An arginine on one strand of the target, flanked by a phenylalanine and a histidine, marks the site where a nanobody meets this SMI1/KNR4 family protein from Actinomycetes. All structures and binding effects here are computed estimates that await experimental confirmation.

Target sequence, possibly a single domain of the protein: MLTNGFEQHGQGGPVAAEYYCADSENGDHVDDPSEDSLFMLISDLNDTDNTFVVIQPDEDEPVWFASVAVLDEGGYEVVRRDTNRREHEVSTETAVGHIAGDLTKWLAARAS

Starting nanobody: EVQLVESGGGVVQPGGSLRLSCAASGFTVRESFMSWVRQAPGKGPEWVSSISARIGITLYADSVKGRFTISRDNSKNTLYLQMNSLRPEDTALYYCAKEAENSYDIDYSSQGTLVTVSS

Here is the predicted structure of the unmutated complex.
Amino acid sequence: MLTNGFEQHGQGGPVAAEYYCADSENGDHVDDPSEDSLFMLISDLNDTDNTFVVIQPDEDEPVWFASVAVLDEGGYEVVRRDTNRREHEVSTETAVGHIAGDLTKWLAARAS
Amino acid sequence: EVQLVESGGGVVQPGGSLRLSCAASGFTVRESFMSWVRQAPGKGPEWVSSISARIGITLYADSVKGRFTISRDNSKNTLYLQMNSLRPEDTALYYCAKEAENSYDIDYSSQGTLVTVSS
């Protein structure tokens, strides 16, 4: 079964996307999250025992991250930080679908 | 009144370790994006490390990755920088800073503590 990944060796495809993952406070983990996966991870957040999800490259010392955290009064704090591009944005959002869509676009820009 | 008071600097030989502390008052460290910055003699300031508000995501400059560790103790409202495997080029004035919301601008910074790495 380990050899199945090598059958694509000669394909010569486009540049592979940068590898990153999402991790929730409760221990949920998703590699290369889709917009739908982000929507579900954010929807599972609550103000007690699963209060945040973090998305970052699967590296020991990542240079960027995004995060979504539940606020006590409702809604979400969304952070987008990229040290190499000198980006640091913090916003308050209420619509999970909008957050998931915007994060998906932002994450895609990290892979270039 | 916002205050940032750092300590732990000094003279150390190459390969040594130091732990810097930055005690904050007038704001909550856990709710702030906190950074360590250093400035070597005759050079401009250089970002070293950050820890994010609430969640505590840590970030490091390439020059210190694997050697320095940022942390905080929320019960003491204090930020730390553990510096291991120190090199002469780490010699600098180190200060802690609270970053502004929605930018890389610094809201408040400490006076700084000198770290000298020499044989």

Numbering runs sequentially along each chain, not by an antibody scheme, which makes those target residues R81, F65 and H88. Each mutant is one replacement in the binder, made on the best design so far and carried forward only if predicted to improve on it.

## Mutant 1: A100D

Q: Binder A100 only grazes target H88. Is the A100D mutant predicted to be the better binder?

A: No, it is predicted comparable to the start. The aspartate finds no steady partner, while binder S103 and Y104 lose hydrogen bonds to target H88 and D82, respectively, at little apparent cost.

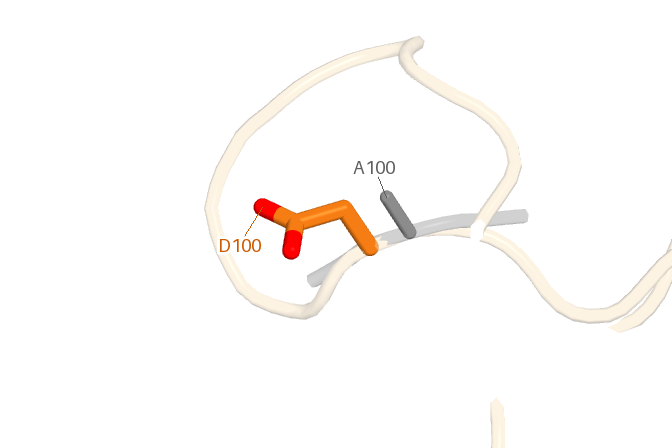
A100D is shown with the old side chain gray and the new one orange; target residues, blue in other close-ups, are too distant to appear. Throughout, dashed lines are the polar contacts of just the one model drawn; the text goes by what most predictions agree on, which may be fewer bonds.

## Mutant 2: A100H

Q: A100H puts a ring in place of the same alanine at the edge of target H88. Is it predicted to improve on the best design so far?

A: No, the two are roughly equal. Histidine also just brushes H88, suggesting that this side chain contributes little to the interface.

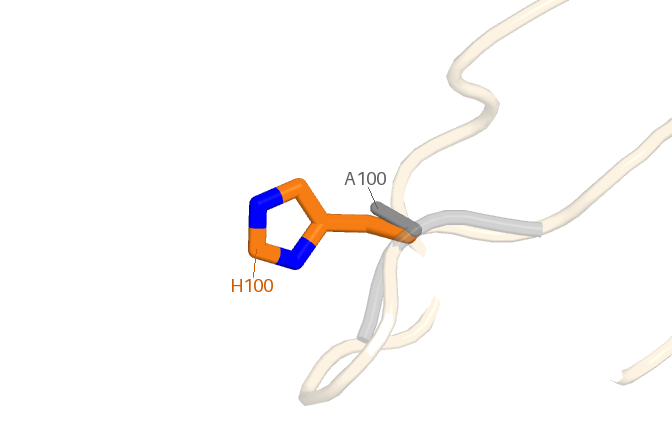
A100H is shown with no target residue near enough to draw.

## Mutant 3: T58V

Q: Binder T58 makes glancing contact with target P62. Is T58V expected to hold the target more tightly?

A: Seemingly not; its predicted grip stays similar. Valine makes no lasting contact, some contacts with target E61, V63 and F65 drop away, and binder D62 nears the like-charged E61. These shifts do not explain the unchanged outcome.

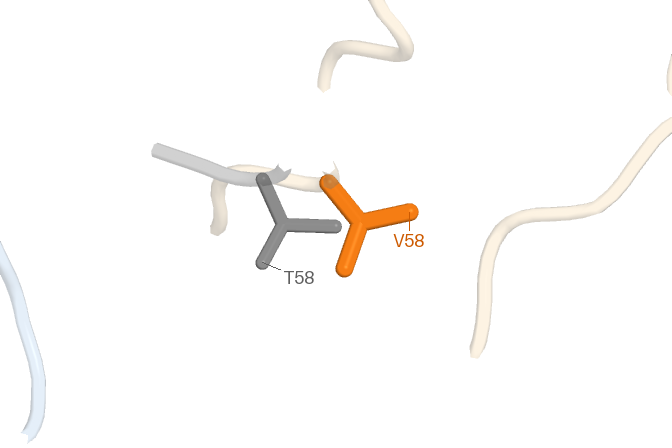
T58V is shown without target residues, as none lies close enough.

## Mutant 4: Y104W

Q: Binder Y104 lies against target R81, R86, E87 and H88, and hydrogen-bonds to R81 and the D82 backbone. Is Y104W predicted to bind better?

A: Yes, predicted better, and it is carried forward. Tryptophan rests against the same residues plus target T83 and bonds to the E87 backbone. The tyrosine's hydrogen bonds go, as does one from binder S103 to target H88, but the broader ring probably compensates by covering more surface.

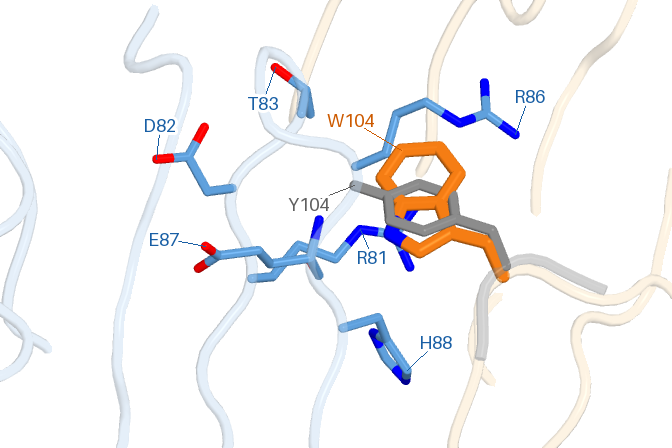
Y104W is shown with target R81, D82, T83, R86, E87 and H88.

## Mutant 5: I57W

Q: Binder I57 rests on target V54 and F65. Is I57W a predicted improvement?

A: No, a step backward. Tryptophan keeps both contacts and hydrogen-bonds to target Q56, and binder R54 settles against target L71 and E77. However, binder W47, S50 and S52 lose their respective contacts with target T83, R81 and F65. The bulky ring may nudge the binder out of place.

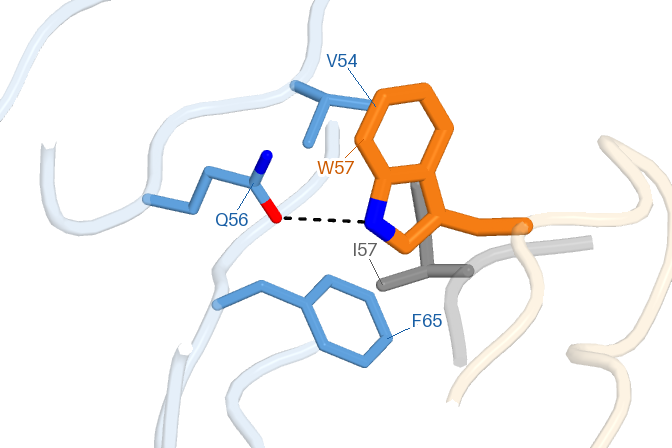
I57W is shown beside target V54, Q56 and F65.

## Mutant 6: E101R

Q: Binder E101 hydrogen-bonds through its backbone to target H88. Does E101R hold on more tightly in the model?

A: Seemingly yes, and it joins Y104W in the best design so far. Arginine keeps the backbone bond and leans on target V90. With target E77 nearby, exchanging a negative charge for a positive one is the likely benefit.

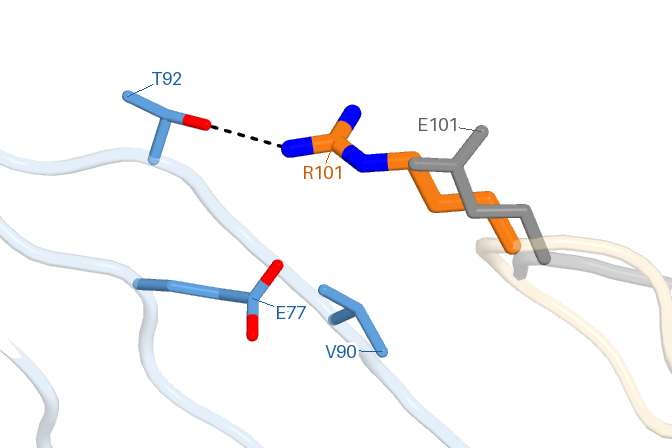
E101R is shown near target E77, V90 and T92.

## Mutant 7: E99Y

Q: Binder E99 forms a salt bridge with target R81. Is E99Y predicted to be the better binder?

A: No, predicted far worse. No reliable bound structure emerges, so new contacts cannot be read. A large neutral ring presumably cannot replace the carboxylate that pairs with the arginine.

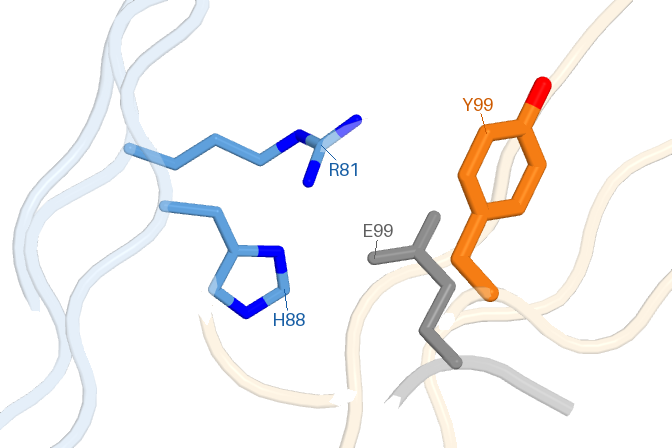
E99Y is shown with target R81 and H88.

## Mutant 8: F33G

Q: Binder F33 sits among target F65, R81 and H88. Is F33G predicted to improve on the best design so far?

A: No, a large step backward. Glycine has no stable contact with the target, although binder L59 gains one with target W64. Removing the side chain probably leaves a gap in the middle of the interface.

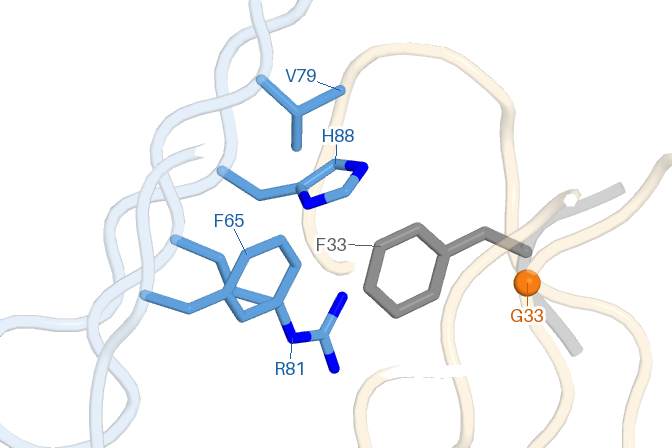
F33G is shown with target F65, V79, R81 and H88.

## Mutant 9: I55F

Q: Binder I55 nestles against target F52 and V54. Is I55F expected to grip more tightly?

A: Seemingly not; its predicted grip loosens greatly, and the binder cannot be placed with confidence. Phenylalanine is still hydrophobic, so size or shape is the likelier problem.

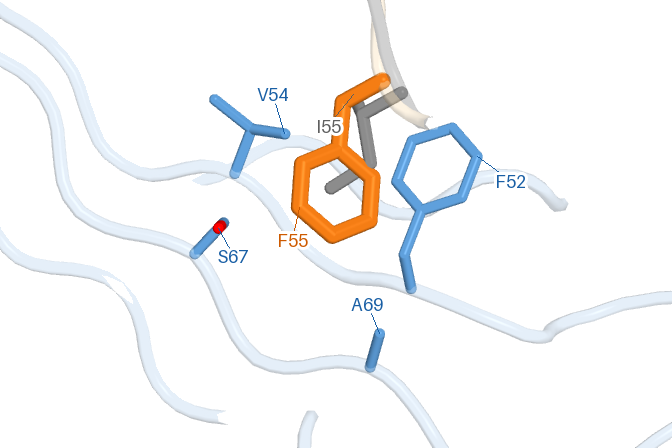
I55F is shown beside target F52, V54, S67 and A69.

## Mutant 10: N102M

Q: Binder N102 now lightly touches target H88 and V90. Is N102M predicted to bind better?

A: No, predicted comparable, so asparagine stays. Methionine lies against target E89, and other contacts reshuffle: the backbone of binder R101 switches from target H88 to V90, binder A100 bonds to H88, and some contacts with target E61 and E87 are lost. Gains and losses may cancel.

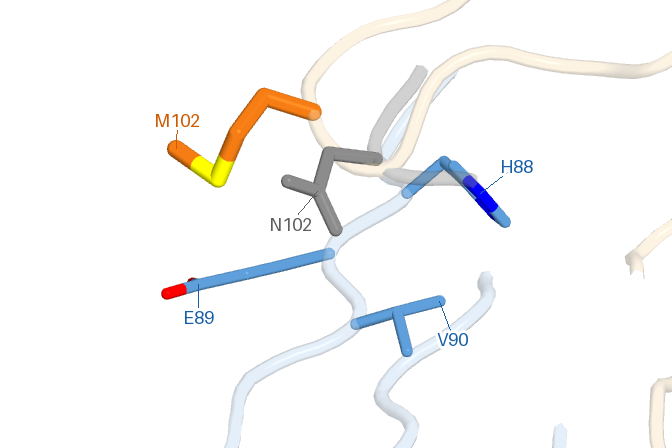
N102M is shown with target H88, E89 and V90.

## Mutant 11: F33Y

Q: F33Y adds a hydroxyl to the binder ring that touches target F65, R81 and H88. Is it a predicted improvement?

A: No, a step backward. Tyrosine retains only H88, and binder S52 parts from target F65. The hydroxyl may not fit without pushing the ring away from R81.

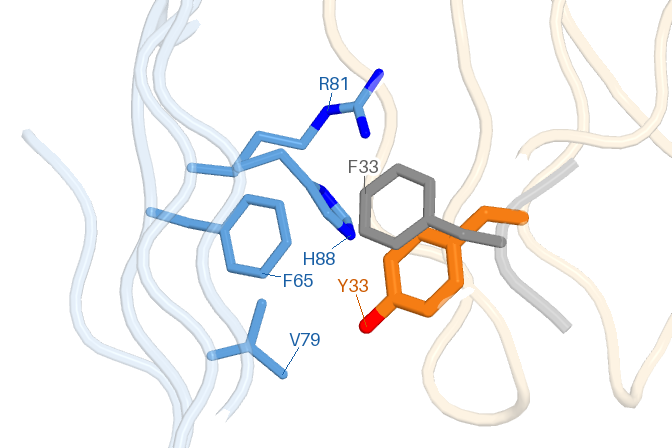
F33Y is shown among target F65, V79, R81 and H88.

## Mutant 12: W104Y

Q: Binder W104 now covers target R81, T83, R86 and E87. With E101R in place, is the reversal W104Y expected to hold on more tightly?

A: Seemingly not; its predicted grip loosens. Tyrosine regains its hydrogen bond to R81 and touches target H88 but loses T83, while the backbone bond to H88 passes from binder R101 to S103. Ring area seems more useful here than a hydroxyl.

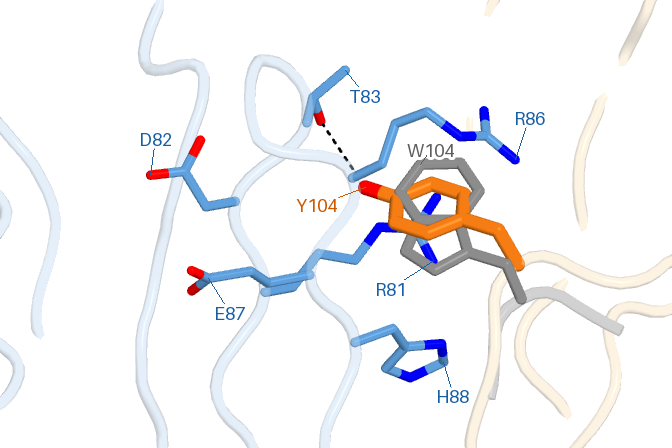
W104Y is shown with target R81, D82, T83, R86, E87 and H88.

## Mutant 13: I55W

Q: I55W replaces the binder isoleucine that meets target F52 and V54. Is this mutant predicted to be the better binder?

A: No, predicted far worse, with no trustworthy model of the complex. Together with I55F, this suggests that the patch has too little room for an aromatic ring.

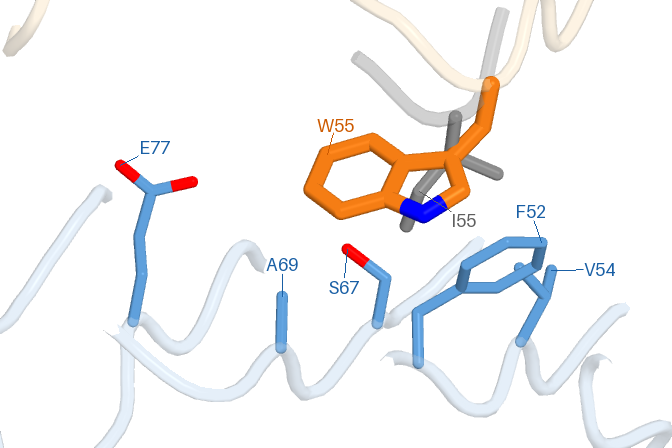
I55W is shown beside target F52, V54, S67, A69 and E77.

## Mutant 14: L59V

Q: Binder L59 reaches target V63, F65, R81 and T83. Is L59V predicted to improve on the best design so far?

A: No, a large step backward. Valine holds none of those contacts, and binder W47, S50 and K65 lose links to target T83, R81 and E61, though binder I55 picks up target F65 and S67. Valine is probably too short to fill leucine's place.

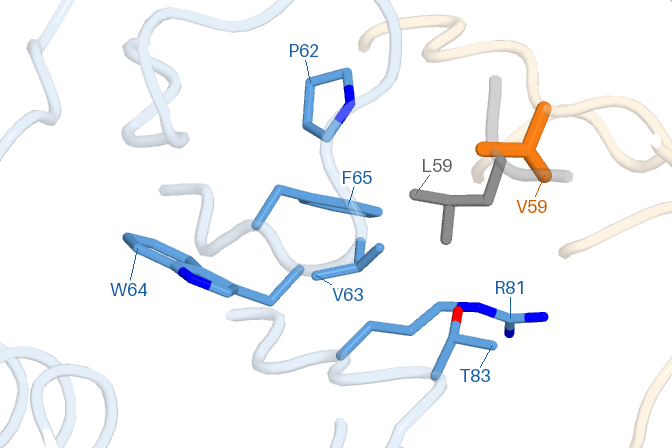
L59V is shown with target P62, V63, W64, F65, R81 and T83.

## Mutant 15: R101K

Q: Binder R101 leans on target V90 and bonds through its backbone to target H88. Is R101K expected to grip more tightly?

A: Seemingly not; its predicted grip stays similar, and arginine remains. Lysine keeps the backbone bond but loses V90, which supports the idea that charge matters more than that contact.

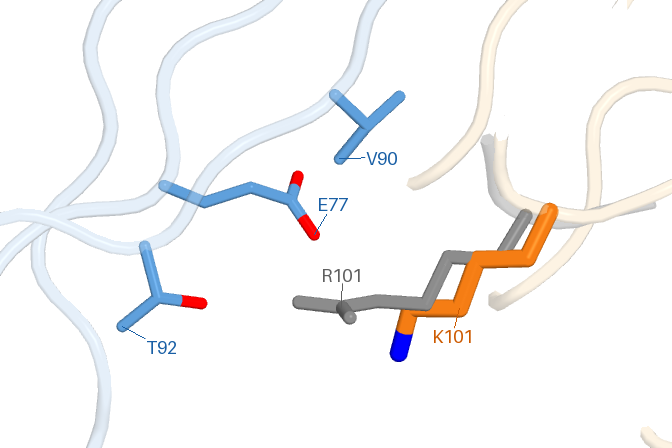
R101K is shown near target E77, V90 and T92.

## Mutant 16: I57P

Q: I57P puts proline where the binder's isoleucine contacts target V54 and F65. Is it predicted to bind better?

A: No, predicted far worse, and no dependable binding arrangement is found. Proline restricts the backbone and lacks an amide hydrogen, so it may distort this segment as well as give up hydrophobic contact.

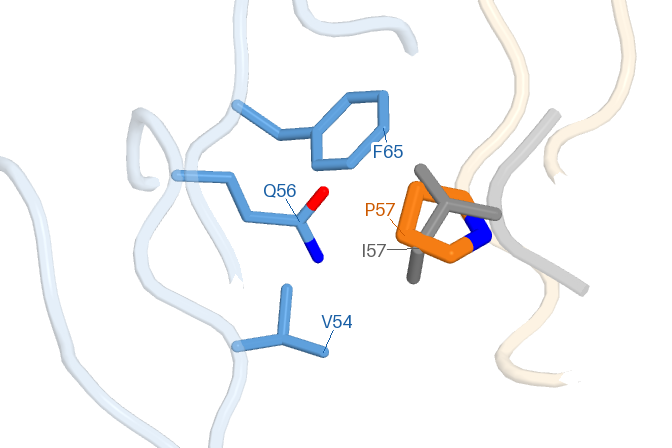
I57P is shown with target V54, Q56 and F65.

## Mutant 17: E99D

Q: E99D keeps the charge of the binder glutamate that pairs with target R81, on a side chain one carbon shorter. Is it a predicted improvement?

A: No, a large step backward, and the binder's placement becomes uncertain. Taken with E99Y, this suggests that the salt bridge needs both negative charge and glutamate's reach.

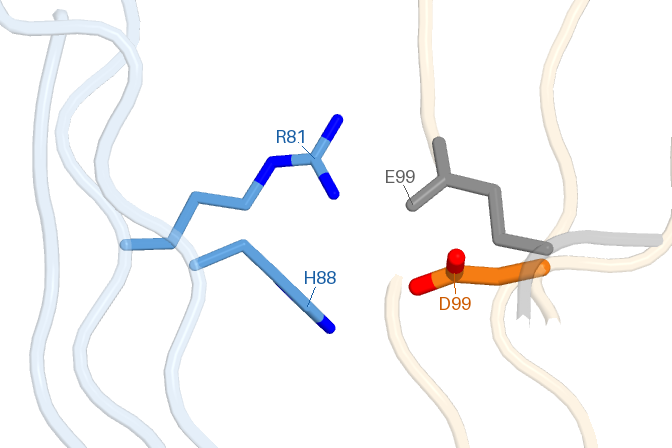
E99D is laid onto the earlier design's pose, beside target R81 and H88.

## Mutant 18: F33Q

Q: F33Q substitutes a polar amide for the binder ring lying against target F65, R81 and H88. Is it expected to hold on more tightly?

A: Seemingly yes, and it is carried forward with E101R+Y104W. Glutamine gives up F65 but stays against R81 and H88, whereas glycine and tyrosine both lose R81. A flexible polar chain may suit these polar neighbors, though the contacts alone do not explain the gain.

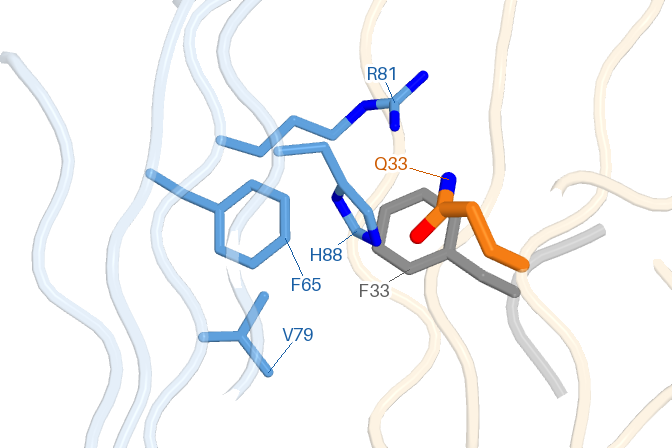
F33Q is shown with target F65, V79, R81 and H88.

## Mutant 19: W104Y

Q: Binder W104 still spans target R81, T83, R86 and E87. With F33Q now present, is W104Y predicted to be the better binder?

A: No, predicted far worse. Tyrosine touches all of those residues, adds target H88 and hydrogen-bonds to R81, so the contacts do not account for the drop. Tryptophan's larger surface remains a plausible reason it prevails in every background tried.

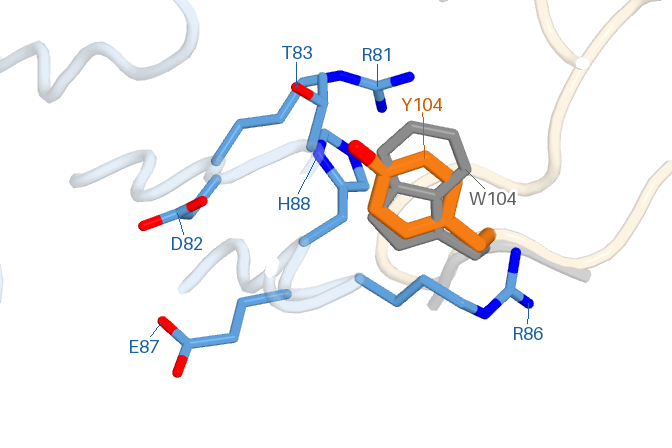
W104Y is shown among target R81, D82, T83, R86, E87 and H88.

## The resulting design

The best design overall is mutant 18, carrying F33Q+E101R+Y104W. It is predicted to bind far better than the start, and its modelled interface is moderately confident. In that model, binder R101 forms a salt bridge with target E77.

Final sequence: EVQLVESGGGVVQPGGSLRLSCAASGFTVRESQMSWVRQAPGKGPEWVSSISARIGITLYADSVKGRFTISRDNSKNTLYLQMNSLRPEDTALYYCAKEARNSWDIDYSSQGTLVTVSS

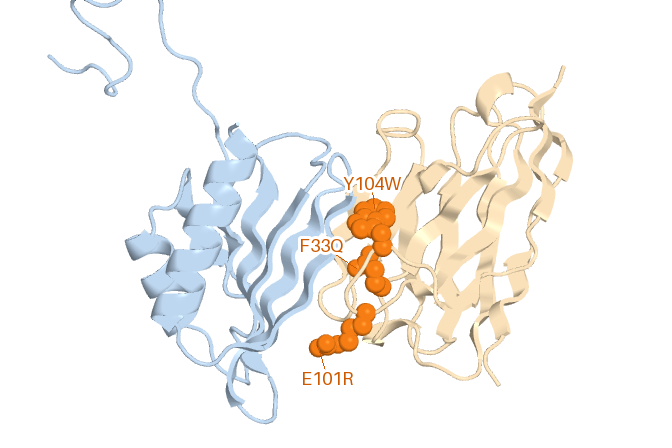
The whole final complex is shown with the target pale blue, the binder pale orange and the side chains of F33Q+E101R+Y104W as orange spheres.

## What this target wants from a binder

The predictions favor a binder that surrounds target R81, with glutamate at position 99 for the salt bridge, glutamine at 33 against R81 and H88, and a broad tryptophan at 104 extending over T83, R86 and E87. For the target's hydrophobic stretch of F52, V54, V63 and F65, they favor aliphatic side chains: isoleucine at binder positions 55 and 57, and leucine at 59. Near target E77, they favor a positive charge at binder position 101, where arginine and lysine fare alike. The replacements tried at binder positions 58, 100 and 102 make little difference.

In the binder, the predictions argue against aromatic rings at 55, tryptophan or proline at 57, glycine or tyrosine at 33, and tyrosine at 99 or 104. They also warn against shortening side chains that reach R81: E99D and L59V each remove a single carbon, and each is predicted to weaken binding greatly.